# Tuning a minibinder against a Spirochaeta TPR protein

The surface this binder covers runs across a series of helices in a tetratricopeptide TPR_2 repeat-containing protein from Spirochaeta thermophila. It mixes aliphatic and aromatic patches with polar and charged side chains. The binder, 79 residues long, meets it with its first and third helices and a short C-terminal tail.

Target sequence: MSSHQEWDFSEIDALLQQGRYEEAIPLLQNILYEEPDHAGALHRLGVAFTESGRQGEAIKTLSFALKKEEKDPDIWEAYGCACYRRGKLEEAKEAFEKAVELFPYHASALRNLGVTLHVMKDFKASYRCLEKSREINPEDYLTLFALSNVCIHLKDFDQAREVLYQLLQLDIPEEIRKQAEITLLNVELYSKHP

Starting binder: MTKEQIEEMKKLFKDLIKEAEKTADPEDVELLKEGFDEFARLKEESEGASEIPEDLKEIAKRVADKLQEVALRGMVKKN

Predicted structure:
């Protein structure tokens, strides 16, 4: 039975925040070599696998983490993301729902649930999740972009435009800015009956 | 759409396709290229007409749906 061992995750967390997933993976694997069931390391490794395109490994890692920490909303969210990236939409939805059940103000889980519901064509449920996510974290540009798209499907073009203007006022990656600008032009096409 | 808006949109599409090619999801790149081609055809067929034909309106809606679908696939991410 292993004794408690304190691990400093600050370097790993900085790498993950910078999107340097390939550099974080071997560091996490070294921790798990010493403590194979460390839930915090499993969670972080699952995220790194998901974001680096290794969804099968992510699902396996996060399933094991959930056996250790079944009431951790952040691990449920990470598991949902891995399922979503693998195309397992129903499993992703259920995982995000569990994360929100465990922590109702989990802004990113609400965003991810809303996007999953949108892809599943449940636009009204998607809107409710995304609007709640925006209320909790109004500067999450991923929430704002997703909300604008569901508004377009619901034909609320005035709100879609307002949300896109809010998004464009934020300091956002150039790729996201270009997508938002294209979406604004598409709102003009949808809102006019030429 | 004015000619200026159409030209702006063409530039934005070309930039988006260029960036998408770097991320190496060929299905998403193909969808974006199809959307651009359909948008460009819609504008060309509507120019000089008093009303846009109904089949072109349907193509425009399908293009917009495809663009939204591509953009949404990347929005499920960690915090």
């Amino acid at each position: 039975m292993s004794s408690h061992q304190e691990w400093d995750f600050s370097e790993i967390d900085a790498l993950l925040q910078q999107g340097r997933y390939e550099e974080a993976i071997p560091l996490l694997q070294n921790i798990l070599y010493e403590e194979p069931d460390h839930a915090g390391a499993l969670h972080r490794l699952g995220v790194a696998f998901t974001e680096s395109g290794r969804q099968g490994e992510a699902i396996k890692t996060l399933s094991f983490a959930l056996k250790k920490e079944e009431k951790d909303p952040d691990i449920w969210e990470a598991y949902g993301c891995a399922c979503y990236r693998r195309g397992k939409l129903e499993e992703a939805k259920e995982a995000f729902e569990k994360a929100v059940e465990l922590f109702p103000y989990h802004a990113s889980a609400l965003r991810n649930l809303g996007v999953t519901l949108h892809v599943m064509k449940d636009f009204k449920a998607s809107y409710r999740c995304l609007e709640k996510s925006r209320e909790i974290n109004p500067e999450d540009y991923l929430t704002l972009f997703a909300l604008s798209n569901v508004c377009i499907h619901l034909k609320d073009f005035d709100q879609a435009r307002e949300v896109l203007y809010q998004l464009l006022q934020l300091d956002i990656p150039e790729e996201i800015r270009k997508q938002a600008e294209i979406t604004l032009l598409n709102v003009e096409l949808y809102s006019k009956h030429p | 759409m004015t000619k200026e808006q159409i030209e702006e949109m063409k530039k934005l599409f070309k930039d988006l396709i260029k960036e998408a090619e770097k991320t190496a999801d060929p299905e998403d790149v193909e969808l974006l290229k199809e959307g651009f081609d359909e948008f460009a055809r819609l504008k060309e067929e509507s120019e000089g007409a008093s009303e846009i034909p109904e089949d072109l309106k349907e193509i425009a809606k399908r293009v917009a749906d495809k663009l939204q679908e591509v953009a949404l696939r990347g929005m499920v991410k960690k915090n």

All structures and effects described here come from calculation, and none has been measured. Each variant is built on the current lead and compared with it, and substitutions always refer to the binder.

## D65S

Asp65, in helix 3, hydrogen bonds to the target's Tyr190. With serine there, predicted affinity rises sharply, and this variant becomes the current lead. Ser65 bonds to target Asn186, while the binder's Gln68 gains hydrogen bonds to Asn149 and Asn186. A small neutral hydroxyl probably suits this cluster of amides better than a carboxylate, which is costly to desolvate.

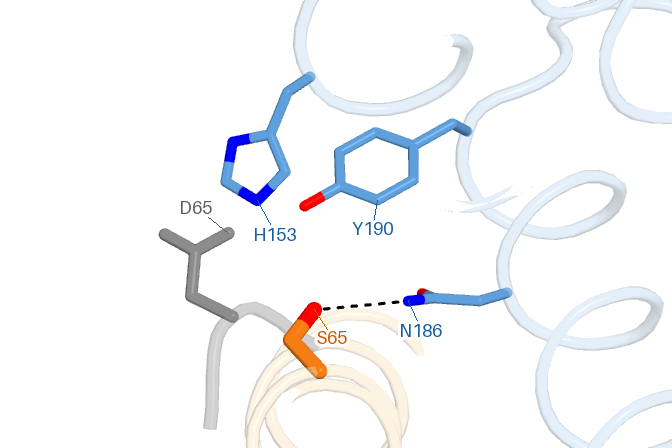
D65S beside target His153, Asn186 and Tyr190, with the old side chain gray, the new one orange and target residues blue. In every panel, a dashed line is a polar contact in that particular model; the text counts only contacts that most of the models share.

## L72K + K77F

Leu72 rests against target Val115, His118 and Ala146. Lys77 touches Leu142, and its backbone bonds to Arg111 and Asn112. The calculation strongly disfavors the pair and cannot place the variant reliably. Burying a charge in the leucine's largely nonpolar site is a plausible cause, though the phenylalanine may also contribute.

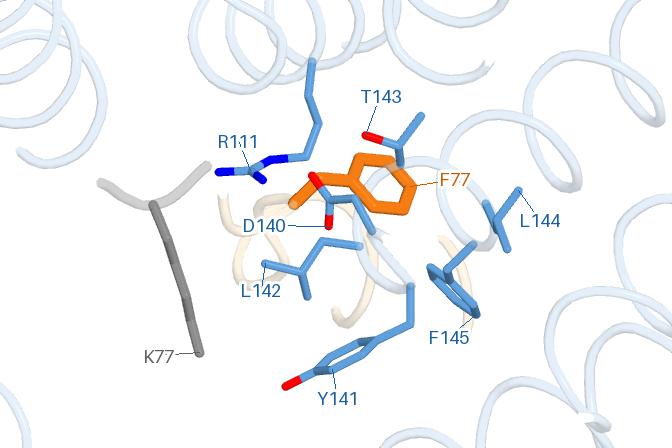
K77F near target Arg111, Leu142 and Phe145, with the variant laid onto the earlier design's pose.

## Q68S + K78A

Gln68 bonds to target Asn149 and Asn186, and Lys78 lies along His43, Val47 and Ala78. Predicted affinity is essentially unchanged, so the lead stays. Ser68 finds a hydrogen bond to Thr183, and the new alanine touches the target's Ala78 and Cys81. These contacts may make up for those lost.

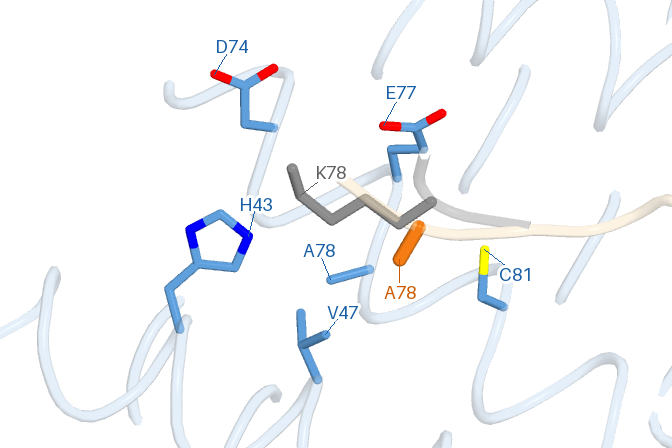
K78A among target His43, Val47, Glu77, Ala78 and Cys81.

## K78Q

Here Lys78 alone is replaced, at its site by target His43, Val47 and Ala78. The calculation has no real preference, and lysine is kept. Glutamine retains Val47 and Ala78 and reaches Cys81, suggesting that the positive charge is dispensable.

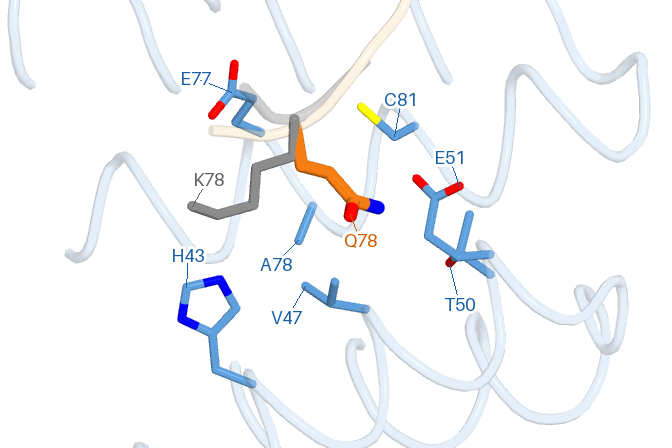
K78Q with target His43, Val47, Ala78 and Cys81.

## L72H + K78H

Histidines replace Leu72, from the target's Val115, His118 and Ala146 patch, and Lys78, beside Val47. Predicted affinity falls steeply, and no dependable binding arrangement emerges. Since position 78 has tolerated other residues, suspicion falls on the polar ring at 72, although neither change is tested alone.

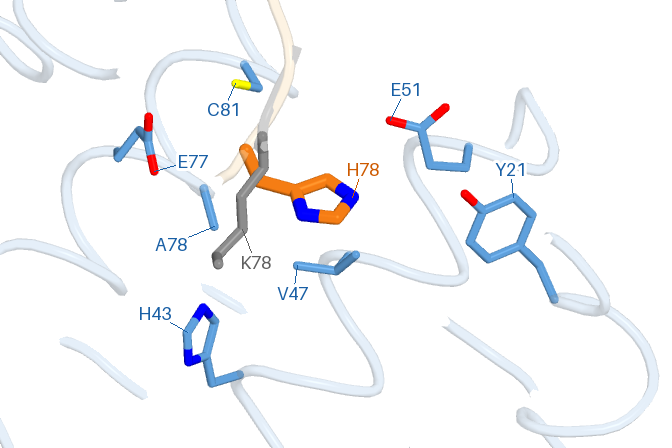
K78H near target His43, Val47, Glu77 and Ala78.

## V76I

Val76, in the tail, sits in a target pocket lined by Cys81, Tyr84, Phe96, Asn112 and Val115. Adding a methylene decreases predicted affinity. Isoleucine touches the same lining and makes a backbone bond to Arg85, but the binder's Met75 loses its backbone bond to Arg111. The extra bulk may nudge the tail out of position.

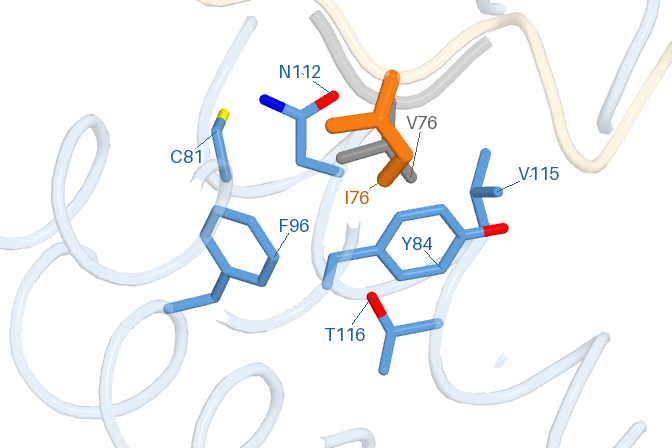
V76I amid target Cys81, Tyr84, Phe96, Asn112 and Val115.

## N79F

The terminal Asn79 only grazes target Ser108 and Arg111. Phenylalanine is disfavored by the calculation. It finds no lasting partner, and the binder's Lys78 loses touch with His43. This polar edge apparently offers an aromatic ring nowhere to settle.

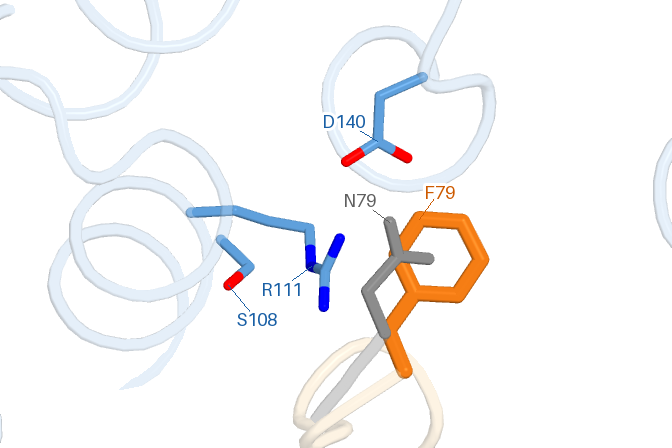
N79F near target Ser108, Arg111 and Asp140.

## L12V

Leu12, in helix 1, leans on target Leu185. Shortening it leaves predicted affinity about level, and valine is not adopted. Val12 touches Lys178 and Ile182, the binder's Asp15 pairs with Lys178, and its Phe13 moves from Leu185 to Ile182. The helix seems able to shift between comparable placements.

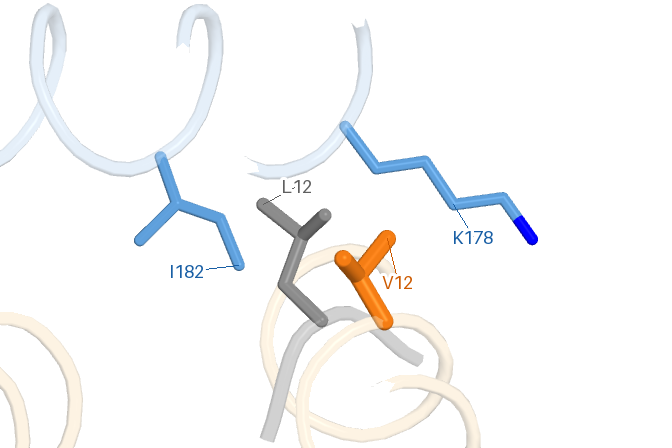
L12V with target Lys178 and Ile182, the old binder laid onto the new pose.

## Q68E + R73Y

Gln68 bonds to target Asn149 and Asn186, whereas Arg73 just brushes Tyr84 and Val119. Together the substitutions lower predicted affinity. Glu68 bonds to Thr183 and Asn186 but no longer to Asn149, and Tyr73 makes only glancing contact with Tyr84 and Arg85. A partly buried carboxylate could be the cost, but the two effects cannot be separated.

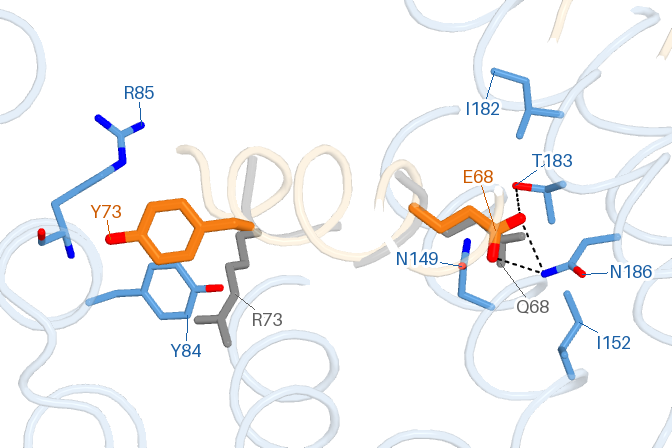
Q68E and R73Y with target Tyr84, Arg85, Asn149, Thr183 and Asn186.

## F13Y + L16I

Phe13 contacts target Leu185, and Leu16 contacts both Ile182 and Leu185. Predicted affinity decreases by a wide margin. Tyr13 scarcely reaches Ile182, Ile16 lies against Gln179, and the binder's Leu12 also leaves Leu185. The added hydroxyl, the beta branch or both probably disturb how helix 1 covers this hydrophobic strip.

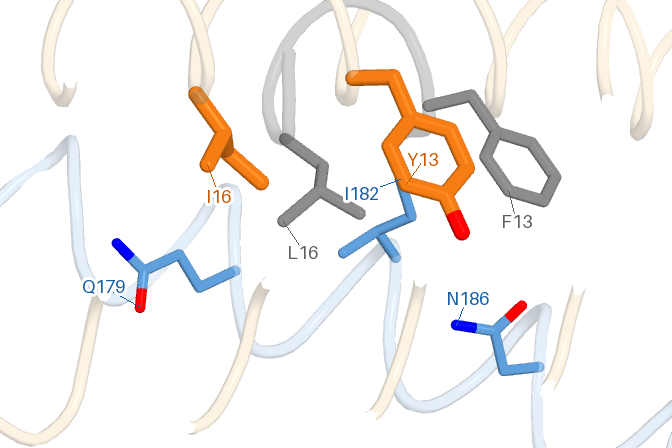
L16I and F13Y near target Gln179, Ile182 and Asn186, the old binder laid onto the new pose.

## K77R

Lys77 touches target Leu142 and bonds through its backbone to Arg111 and Asn112. Arginine makes no appreciable difference to predicted affinity, and the lead stands. All these contacts survive, as one would expect when the hydrogen bonds belong to the main chain and the side chain stays long and basic.

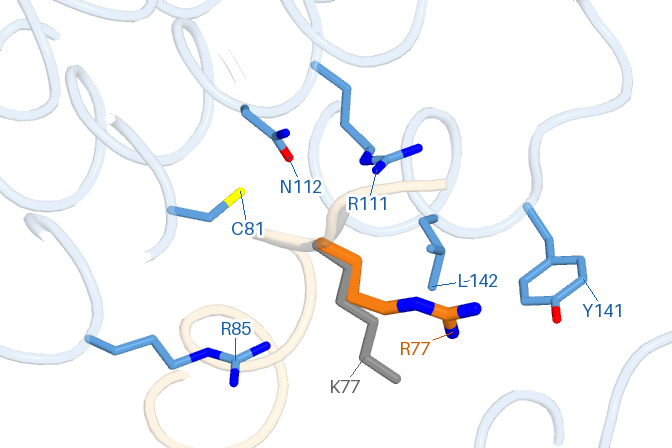
K77R with target Arg111, Asn112 and Leu142.

## V76W

Tryptophan replaces Val76 in the pocket around target Cys81, Tyr84 and Phe96. Predicted affinity falls. The ring touches the same lining, but as with isoleucine, a backbone bond to Arg85 appears while that from binder Met75 to Arg111 disappears. Helix 1 also sheds contacts. Extra volume again seems to displace the neighboring backbone.

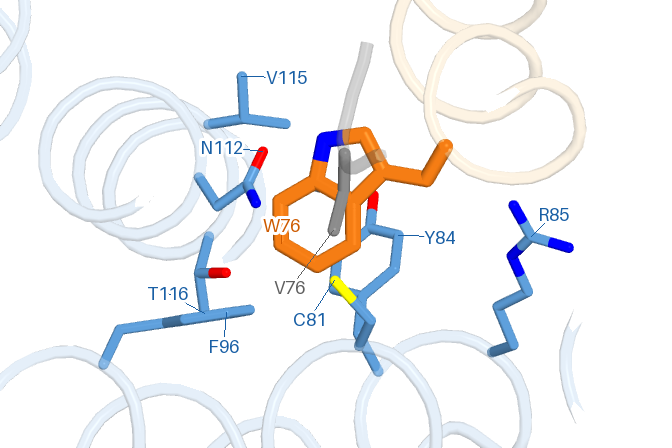
V76W among target Cys81, Tyr84, Arg85, Phe96 and Val115.

## R73K

Arg73 has only marginal contact with target Tyr84 and Val119. The calculation favors lysine, and this variant takes over as the current lead. Lys73 itself merely skims Tyr84, so local contacts do not explain the gain. The differences lie around helix 1, where binder Met1 and Gln5 reach Leu189 and Leu185, respectively, as Leu12 and Phe13 leave Leu185.

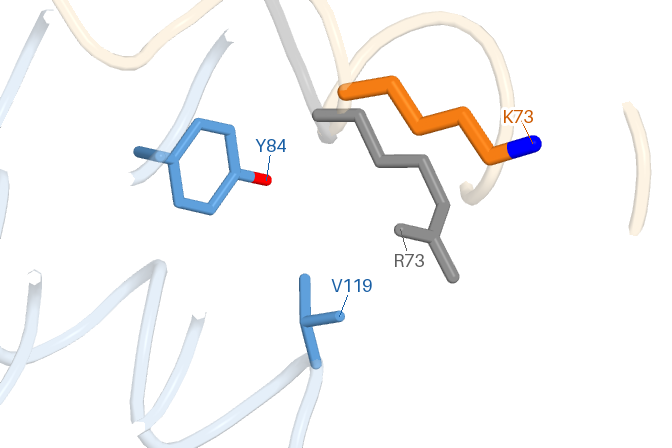
R73K beside target Tyr84 and Val119.

## Q5K + K57L

Gln5, in helix 1, touches target Leu185, and Lys57, in helix 3, touches Leu189. Predicted affinity increases, and both substitutions are carried forward. Lys5 keeps Leu185 and forms a salt bridge with Glu188. Leu57 covers Leu189 and His193, and the binder's Lys61 gains a hydrogen bond to the His193 backbone. Charge pairing and added nonpolar contact are both plausible contributors, but neither is isolated.

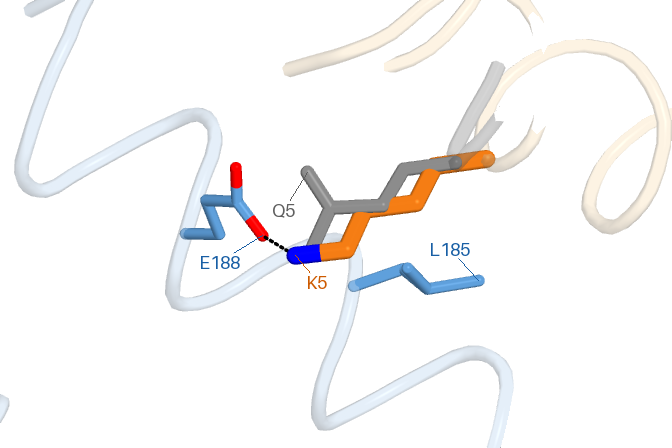
Q5K with target Leu185 and Glu188.

## E8S

Glu8 touches target Leu185 and lies close to the like-charged Glu181. With serine, predicted affinity holds steady, so glutamate remains. Ser8 has no persistent target contact, and relief from repulsion may be offset by the lost packing.

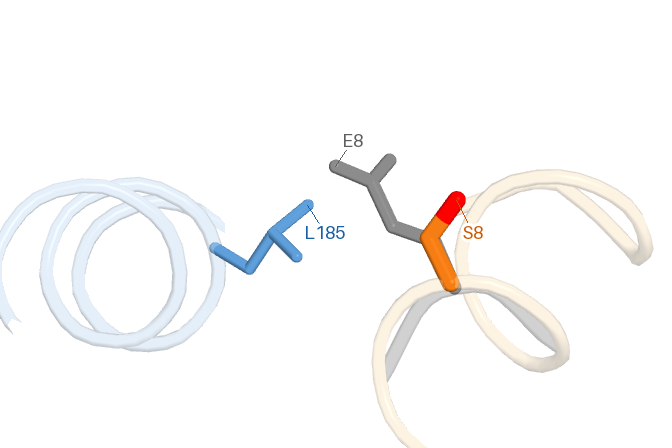
E8S near target Leu185.

## A71M + V76I

Ala71 faces target Phe145 and Gln179, while Val76 fills the pocket by Cys81 and Phe96. The pair is neither favored nor disfavored by the calculation, and the lead is retained. Met71 extends to Ile176. Ile76 keeps the pocket contacts, but backbone bonds from binder position 76 to Arg85 and from 77 to Asn112 are lost. Methionine may compensate for isoleucine, though the lead has also changed since V76I was tried alone.

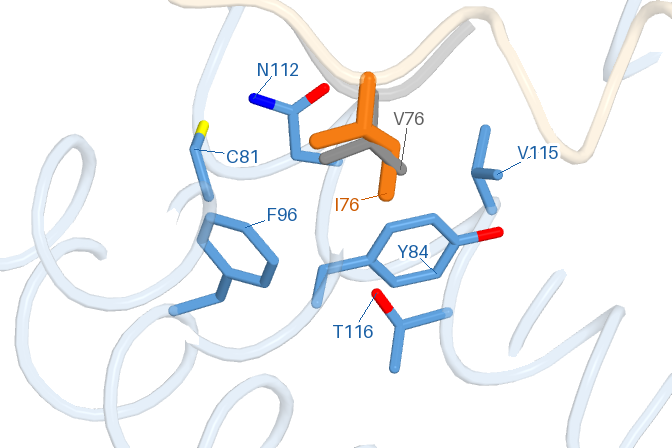
V76I with target Cys81, Tyr84, Phe96, Asn112 and Val115.

## What the predictions favor

The best design overall carries Q5K + K57L + D65S + R73K. Its predicted affinity is far above that of the starting binder, and its interface is modelled with confidence.

Final binder: MTKEKIEEMKKLFKDLIKEAEKTADPEDVELLKEGFDEFARLKEESEGASEIPEDLLEIAKRVASKLQEVALKGMVKKN

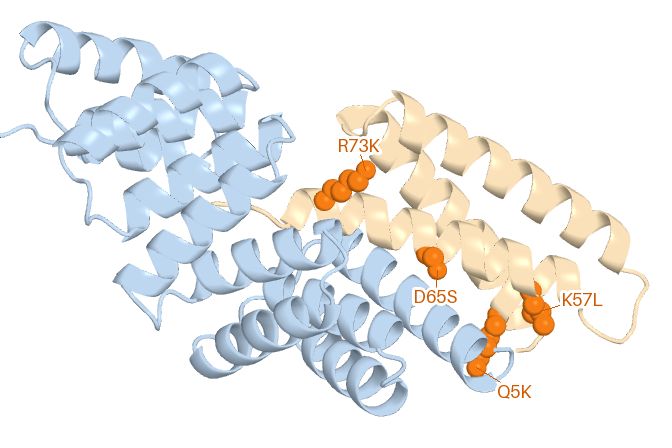
The final complex, with the target pale blue, the binder pale orange and side chains that differ from the start as orange spheres.

In the tail, the predictions favor a compact valine at binder position 76, in the target's Cys81, Tyr84 and Phe96 pocket, with the surrounding backbone free to bond to Arg85, Arg111 and Asn112. Position 77 accepts lysine or arginine, and 78 is fairly forgiving.

Along helix 3, they favor leucine at 72 against target Val115, His118 and Ala146, with Met75 over Leu142 and Phe145. Neutral hydrogen-bonding residues at 65 and 68 suit Asn149 and Asn186, and serine at 65 gives the largest predicted gain. Lysine is preferred at 73, for reasons that remain unclear.

Helix 1 should keep a hydrophobic face, including Phe13 and Leu16, toward the target's Ile182 and Leu185 strip. Binder Lys5 near target Glu188 and binder Leu57 over target Leu189 and His193 are favored as a pair.

The calculations argue against aspartate at 65, extra bulk at 76 and an aromatic ring at 79. On the weaker evidence of paired substitutions, it is also best to avoid polar or charged residues at 72, glutamate at 68 with tyrosine at 73, and tyrosine at 13 with isoleucine at 16.